Designing a nanobody against an Actinomycetota peptidase

The target was a peptidase from Actinomycetota, possibly a single domain of it: MASSAGALALVGSGEYLAESFDFERSLVLSGQRLRGDLAKYYVQIPTAAGHESAQRRDYWRNLGASAASRIGIEQKYLAVQNREDALHVDDASLDAVENAALIYFSGGDPYLLAEAMEGTALWKAIVRAYLNGASLAGCSAGAMAFCSHLVEFRSLGRHSRPGLGLIGDLQVIPHFDRMHGASRVRSLSGKPWWEVPTLGIDEMTAVVWEGGVWQVSGRGAAYLFGDPHEERVVAHAGEALELPAPVGSHGG

The starting binder was a 122-residue nanobody: QVQLVESGGGMVQPGGSLRLSCAASGFRFRFYAMSWVRRAPGKGPEWVSTIRRDGTFIYYADSVKGRFTISRDNAKNTLYLQMNSLKPEDTALYYCARLRLGRVSSDDLRYWGQGTQVTVSS

The predicted pose of the binder on its target:
Amino acid sequence: MASSAGALALVGSGEYLAESFDFERSLVLSGQRLRGDLAKYYVQIPTAAGHESAQRRDYWRNLGASAASRIGIEQKYLAVQNREDALHVDDASLDAVENAALIYFSGGDPYLLAEAMEGTALWKAIVRAYLNGASLAGCSAGAMAFCSHLVEFRSLGRHSRPGLGLIGDLQVIPHFDRMHGASRVRSLSGKPWWEVPTLGIDEMTAVVWEGGVWQVSGRGAAYLFGDPHEERVVAHAGEALELPAPVGSHGG
Amino acid sequence: QVQLVESGGGMVQPGGSLRLSCAASGFRFRFYAMSWVRRAPGKGPEWVSTIRRDGTFIYYADSVKGRFTISRDNAKNTLYLQMNSLKPEDTALYYCARLRLGRVSSDDLRYWGQGTQVTVSS
Repeated sequence: MASSAGALALVGSGEYLAESFDFERSLVLSGQRLRGDLAKYYVQIPTAAGHESAQRRDYWRNLGASAASRIGIEQKYLAVQNREDALHVDDASLDAVENAALIYFSGGDPYLLAEAMEGTALWKAIVRAYLNGASLAGCSAGAMAFCSHLVEFRSLGRHSRPGLGLIGDLQVIPHFDRMHGASRVRSLSGKPWWEVPTLGIDEMTAVVWEGGVWQVSGRGAAYLFGDPHEERVVAHAGEALELPAPVGSHGG
Repeated sequence: QVQLVESGGGMVQPGGSLRLSCAASGFRFRFYAMSWVRRAPGKGPEWVSTIRRDGTFIYYADSVKGRFTISRDNAKNTLYLQMNSLKPEDTALYYCARLRLGRVSSDDLRYWGQGTQVTVSS
């Protein structure tokens, strides 16, 4: 019997917050259920926030430590801020990844994150842990970077950048309700944005792959945009969406 | 403009086989789940089968399981239904239908073709 891949969460906002406790605990429990005693850690990967000040990074590190403590699991913070760090991770960092219940990517700069991780031994280890049952979550920039396509608004939507490719044929706009997400999708309309659907995710909302199904969790909604002349699809908590299955997954 | 054009229908004896095709245009076919629906004379529409966008999951009505096979070719924008061991009760107008993006089991089938007639008769 082959190992089951873990849960994969695309999170709009709210990483490490007390309000996200039930959600994050469910991801930890999912990893523990699949991996048993090997699922030891809540691994926090701050790479998308690598350009932030040391004070801001410490704030997020402490917030992640508090989240892990509330769940009752040991936090491992990987001090990887850029590609140079990702290429030179120590054995302790790789051990933390290999024994994760949950690996959680912080928000920030999705392009920094994708460029830092692409093709590295660290990224390969993270993917392997996920394929072996660890839960994998990306919040905001992290959710964007997991997809095949990264939306580039500064080029007026003329070009997407490649993401890390866990989920094919998709791009994500997080913070959809706060950052005028509908206007952002409209700015892509009539332009050669890449031929993939766009998934908008509200704040404090996640779209989660588990048990062969993508399902919405949290406070807001998720929105799926396809061909320019068609109405968007809206899904609220508890409702399913059919999106491409993540790498290494088989439905059911 | 979404267009779905069914073909391959015809008259066949009980126990025979037919292969239906549906040519799709006006939308990015590979992103959508697709269905076959049939309408027998004097009856309302009956769902036959659904296939997810990349072919990973396939669903059949109980009445056709083991006899019908749905498939798709995303490079050719074409949906297929292989129908074997046909029975008189399979006589119907068969429609190719596209689901809304992100849906696989909705009654909300917005786009239908014009249909292709299948008649199973001695």

The site was a patch of loops and strands where the target's acidic Asp169, Asp227, Glu230 and Glu242 lay among nonpolar residues such as Pro197 and Leu224. The nanobody met it with its three binding loops, CDR1, CDR2 and CDR3, and its Arg28, Arg30 and Arg98 formed salt bridges to target Asp227, Asp169 and Glu230, respectively. Numbering runs sequentially along each chain and follows no antibody scheme.

Nothing was measured in a lab: every structure and outcome here was computed. Each design was made from, and compared with, the best one so far, called the template.

1. The first design changed arginine 53 to serine, threonine 56 to valine and valine 104 to leucine, and predicted binding was improved. In CDR2, Arg53 had rested against target Glu242 and Pro244, whereas Ser53 hydrogen-bonded to Glu242. Val56 grazed target Ser249 and Gly251, where threonine had made no lasting contact, and Leu104 in CDR3 lay against Glu242 as valine had. The binder's Asp54 and Phe57 also reached target Ala245, suggesting a better-seated CDR2. No one substitution could take the credit, and all three entered the template.

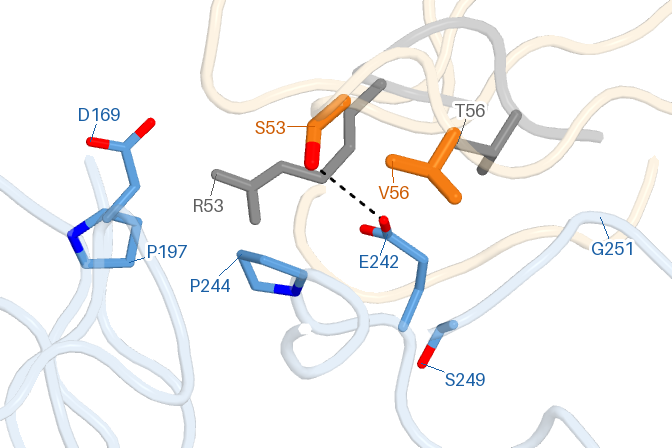
Arginine 53 to serine and threonine 56 to valine near target Glu242, Pro244, Ser249 and Gly251, with old side chains gray, new ones orange and target residues blue. In every panel, a dashed line is a polar contact in that particular model; a bond that most other predictions lack is treated as absent in the text.

2. Changing arginine 103 to leucine in CDR3 was predicted to be deleterious. Both side chains touched target Val233, but only arginine hydrogen-bonded to the backbone of target Val234. Leucine has no polar group on its side chain, which may explain the loss. Arg103 stayed.

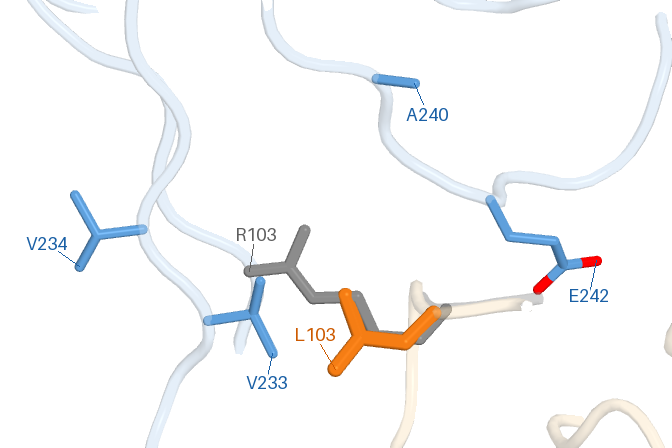
Arginine 103 to leucine, beside target Val233, Val234 and Ala240.

3. In CDR1, arginine 28 to phenylalanine was computed to be strongly unfavorable. Arg28 had formed a salt bridge with target Asp227 and a hydrogen bond to the backbone of target Trp194. Phenylalanine only leaned on Trp194. That packing, even with a new bond from binder Tyr32 to target Glu230, apparently could not replace arginine's polar contacts.

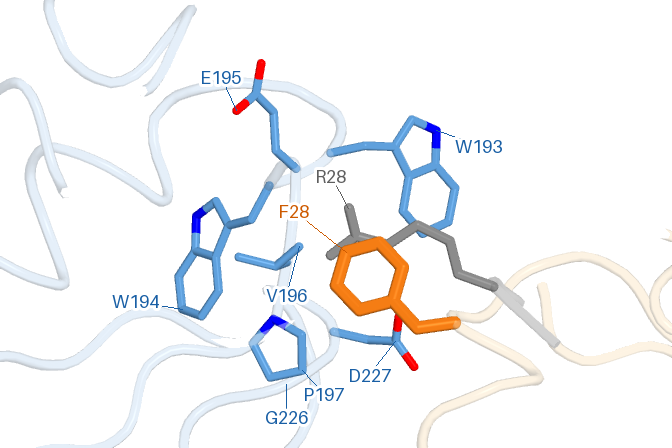
Arginine 28 to phenylalanine, with target Trp193, Trp194 and Asp227.

4. With arginine 30 to lysine, predicted binding was essentially unchanged. Either residue formed a salt bridge from CDR1 to target Asp169, so a positive charge on a long side chain seemed to be enough here. The template kept arginine.

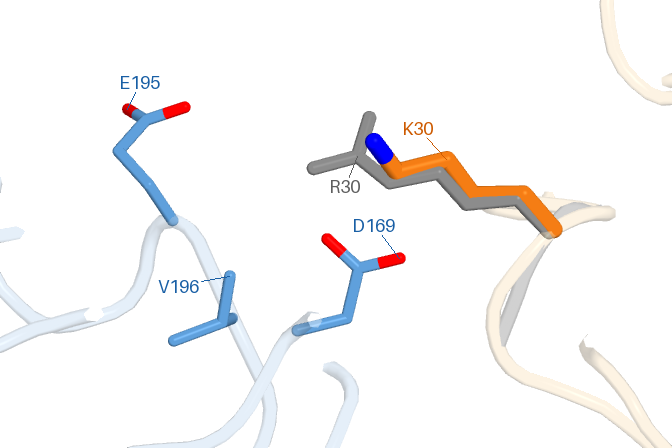
Arginine 30 to lysine, near target Asp169 and Glu195.

5. Phenylalanine 31 to leucine, arginine 52 to lysine and leucine 104 to tyrosine together reduced predicted binding sharply. In the template, Phe31 of CDR1 had covered target Asp169, Val196 and Pro197, while Arg52 and Leu104 lay against target Glu242. The new design could not be placed on the target with confidence, so its contacts offered no explanation and the blame could not be assigned.

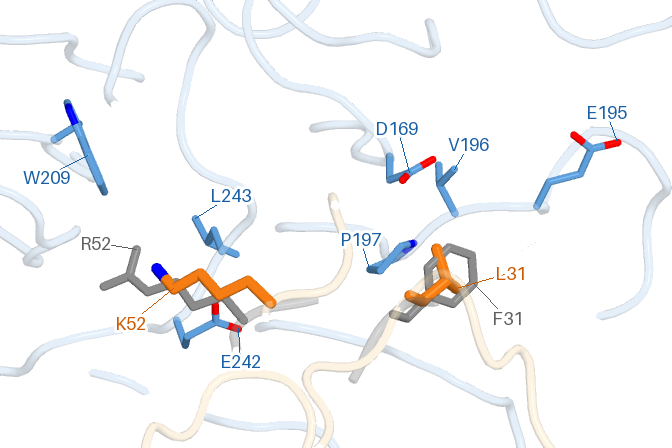
Arginine 52 to lysine and phenylalanine 31 to leucine, with target Asp169, Val196, Pro197 and Glu242.

6. On its own, arginine 52 to threonine was predicted to be highly beneficial. Threonine kept this CDR2 position against target Glu242 but gave up arginine's hydrogen bond to the backbone of target Gly212. The surrounding contacts shifted: binder Val56 gained target Ala245, binder Phe57 lost Ala245, Ser249 and His250, and binder Asp54 came close to the like-charged Glu242. These changes did not obviously explain so large a gain, though a compact side chain may have let the loop settle better. This design became the template.

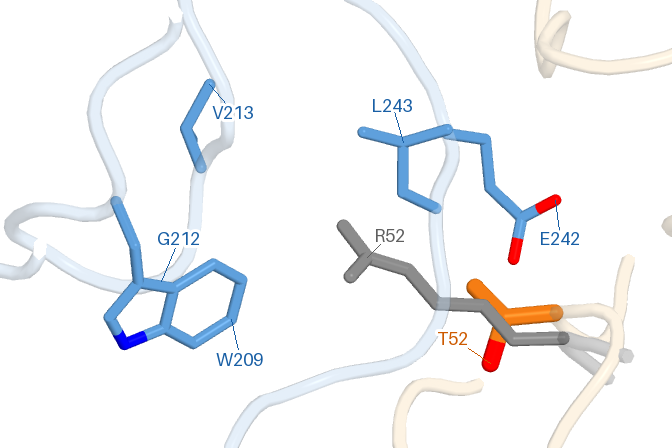
Arginine 52 to threonine, among target Trp209, Gly212 and Glu242.

7. Three CDR3 substitutions, leucine 99 to histidine, leucine 101 to valine and arginine 103 to lysine, were computed to be favorable as a set. Position 99 had no stable contact before or after. Leu101 had touched target Pro197, Leu224 and Phe225, and Val101 sat against Leu224, Gly226 and Val233. Lys103 lost arginine's hydrogen bonds to the target backbone at Val234 and Ala240 and only skimmed the surface. In CDR1, meanwhile, Arg30 and Tyr32 gained bonds to the backbones of target Glu195 and Asp227. The source of the gain was unclear, and all three substitutions were carried forward.

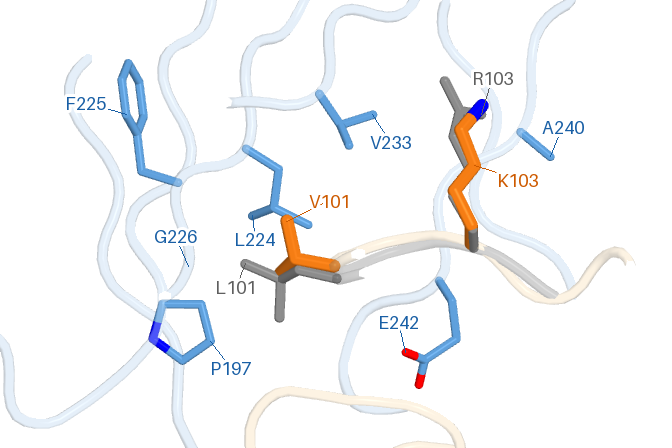
Leucine 101 to valine and arginine 103 to lysine, near target Pro197, Leu224, Val233 and Ala240.

8. Combining arginine 28 to lysine, phenylalanine 31 to tyrosine and threonine 52 to leucine was predicted to be severely deleterious. Arg28 had bonded to the target backbone at Pro192 and Trp194, Phe31 had lain across target Glu195, Val196, Pro197 and Gly226, and Thr52 had touched target Glu242. No reliable binding arrangement emerged for the new design, so the cause stayed open, even though two of the substitutions were chemically mild.

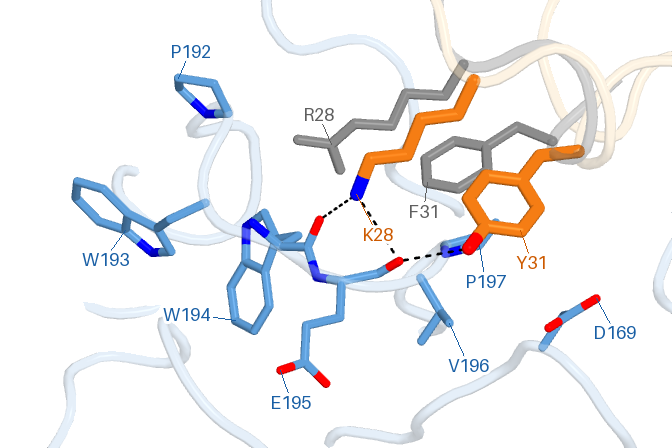
Phenylalanine 31 to tyrosine and arginine 28 to lysine, along the target loop from Pro192 to Pro197.

9. Predicted binding was reduced by changing arginine 28 to isoleucine. Isoleucine merely brushed target Trp194 and Asp227, and the hydrogen bonds to Pro192, Trp194 and Asp227 were gone. As with phenylalanine, a nonpolar side chain seemed a poor match for backbone oxygens and an acid. A new bond from binder Arg100 to the backbone of target Arg232 did not make up the difference.

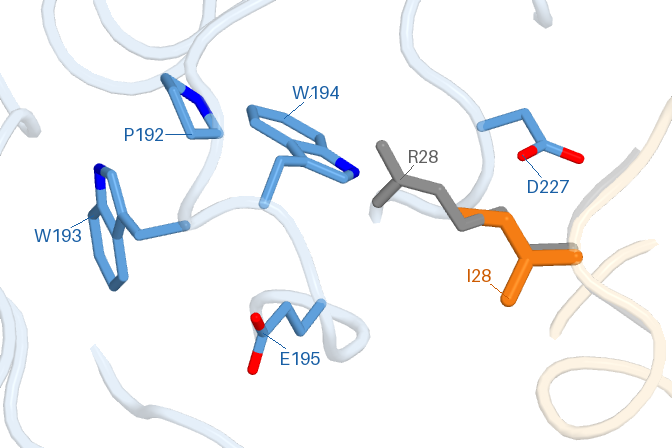
Arginine 28 to isoleucine, with target Pro192, Trp194 and Asp227.

10. The next design changed threonine 52 to arginine, serine 53 to arginine and valine 56 to serine, and was computed to be very unfavorable. Arg52 still touched target Glu242, but Arg53 lay against target Pro244 without serine's bonds to Glu242. Val56 had contacted target Ala245, Ser249 and His250 and bonded backbone to backbone with Gly251, whereas Ser56 hardly reached Gly251. Binder Asp54 also lost its hold on Pro244 and Ala245. In line with designs 1 and 6, bulky arginines seemed to suit this part of CDR2 poorly despite the nearby acid, although Ser56 may have shared the blame.

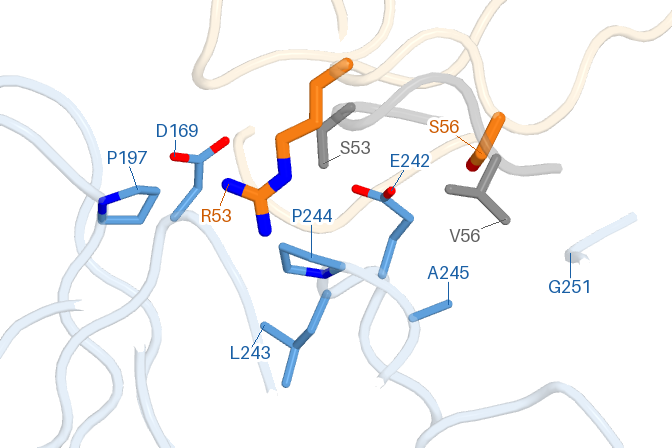
Serine 53 to arginine and valine 56 to serine, near target Glu242, Pro244, Ala245 and Gly251.

11. Arginine 28 to histidine, aspartate 54 to valine and glycine 102 to valine greatly reduced predicted binding. Each replaced residue had hydrogen-bonded to the target's backbone: Arg28 at Pro192 and Trp194, Asp54 at Ala245 and Gly102 at Glu242. The modelled complex was too uncertain to show what followed. Valine cannot adopt all of glycine's backbone shapes and might have distorted CDR3, but any of the three could have been responsible.

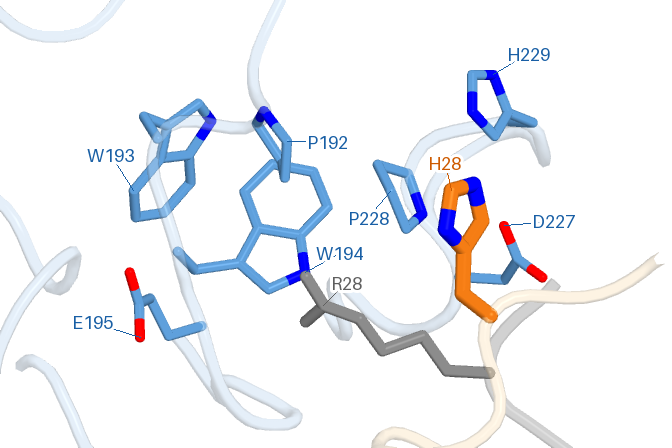
Arginine 28 to histidine, beside target Pro192, Trp194 and Asp227.

12. Valine 101 to methionine was predicted to be neutral. The longer side chain kept target Leu224 and Gly226, left Val233 and reached Pro197 and Asp227, while binder Arg28 lost its contact with Asp227. This looked like an even trade on a surface that accepted different nonpolar shapes. Valine remained in the template.

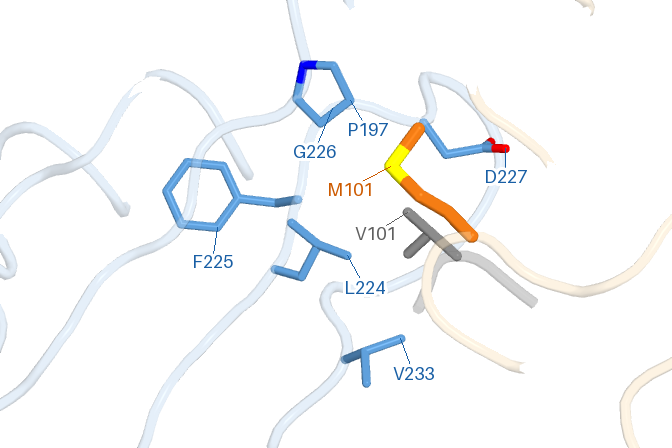
Valine 101 to methionine, among target Pro197, Leu224, Gly226, Asp227 and Val233.

13. Changing tyrosine 32 to aspartate in CDR1 was computed to be highly unfavorable. Tyr32 had rested on target Asp227 and hydrogen-bonded to both its side chain and its backbone, whereas Asp32 made no consistent contact. Aspartate was probably too short to take over that role, and it brought a negative charge toward target Asp227 and Glu230.

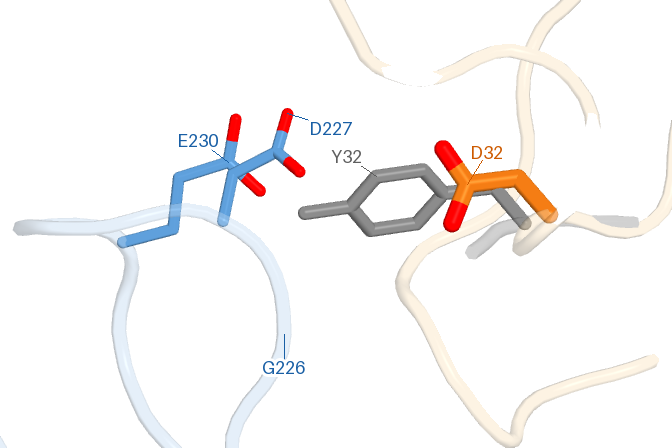
Tyrosine 32 to aspartate, with target Gly226, Asp227 and Glu230.

14. Aspartate 54 to arginine was predicted to be strongly deleterious. The substitution removed a like-charge pairing with target Glu242 and made a salt bridge to target Asp169, both normally welcome. However, the hydrogen bond to the backbone of target Ala245 disappeared, and binder Val56 came away from Ala245 and Ser249. The close fit of CDR2 appeared to matter more than matching charges.

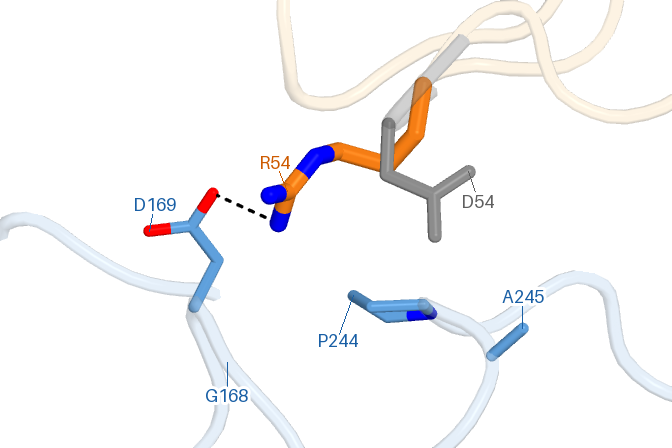
Aspartate 54 to arginine, near target Asp169, Pro244 and Ala245.

15. With aspartate 54 to asparagine, valine 56 to glutamate and phenylalanine 57 to tyrosine, predicted binding was reduced. Asn54 only grazed target Pro244. Glu56 took over the bond to the backbone of target Ala245 but lacked valine's contacts with Ser249, His250 and Gly251. Tyr57 kept phenylalanine's packing against target Trp209 and His250, though not Gly251, and binder Arg30 lost its salt bridge to target Asp169. Several modest losses may have added up, but the substitutions could not be judged separately.

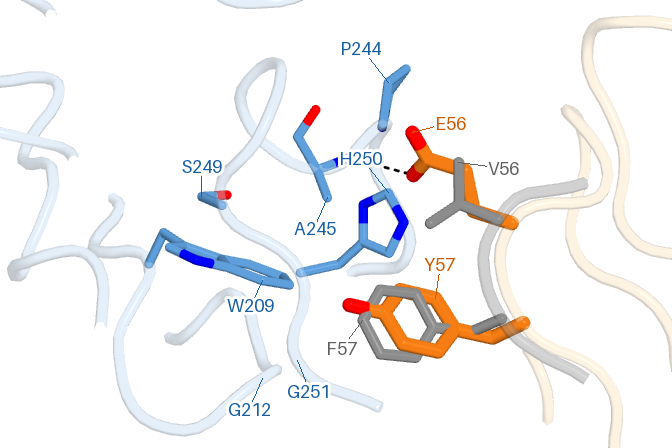
Phenylalanine 57 to tyrosine and valine 56 to glutamate, with target Trp209, Ala245, His250 and Gly251.

16. Returning valine 101 to leucine left predicted binding about the same, and the template kept valine. Leucine touched target Leu224 and Gly226 but not Val233, and binder Tyr32 lost its bond to the backbone of target Asp227. Because this undid one part of design 7 at no clear cost, that earlier gain more likely came from His99, Lys103 or both.

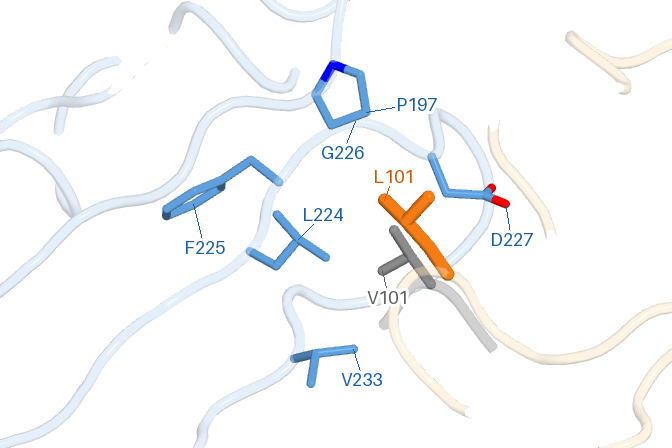
Valine 101 to leucine, beside target Leu224, Gly226 and Val233.

The best design overall was design 7, which had a confidently modelled interface and much better predicted binding than the start. It carried Thr52, Ser53 and Val56 in CDR2, and His99, Val101, Lys103 and Leu104 in CDR3.

Its sequence was: QVQLVESGGGMVQPGGSLRLSCAASGFRFRFYAMSWVRRAPGKGPEWVSTITSDGVFIYYADSVKGRFTISRDNAKNTLYLQMNSLKPEDTALYYCARHRVGKLSSDDLRYWGQGTQVTVSS

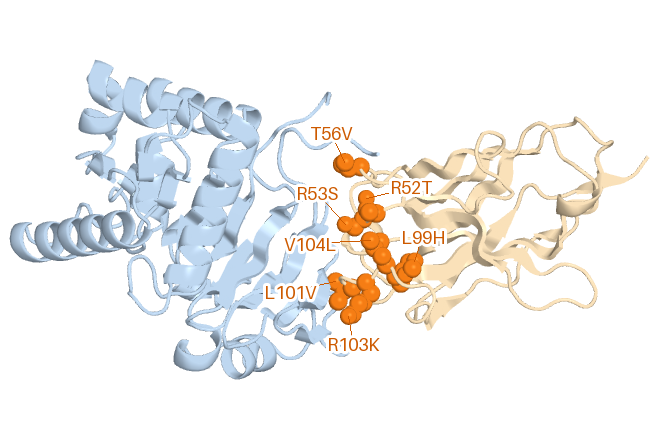
The whole final complex, with the target pale blue, the binder pale orange and side chains that differ from the start as orange spheres.

For this target, the predictions favored a CDR1 that supplied positive charge and hydrogen-bond donors. Arginine suited position 28, where it reached the target backbone at Pro192 and Trp194, and tyrosine suited position 32, against target Asp227. Either arginine or lysine served at 30, opposite target Asp169. Phe31 provided packing around target Pro197, though it was never changed alone.

In CDR2, they favored compact side chains around target Glu242 and Ala245. The clearest cases were threonine at 52 and aspartate at 54, while support for Ser53, Val56 and Phe57 came only from combined substitutions. In CDR3, valine, leucine or methionine at 101 covered target Leu224 about equally well, and the preferred designs had a long, basic residue at 103. The best design also kept the salt bridge from Arg98 to target Glu230 and the backbone bond from Gly102 to target Glu242, neither tested in isolation.

The predictions argued against nonpolar residues at 28, aspartate at 32, leucine at 103 and arginine at 52 or 54, and possibly at 53. Although the site was acidic, positive charge appeared to help only where the side chain also fitted.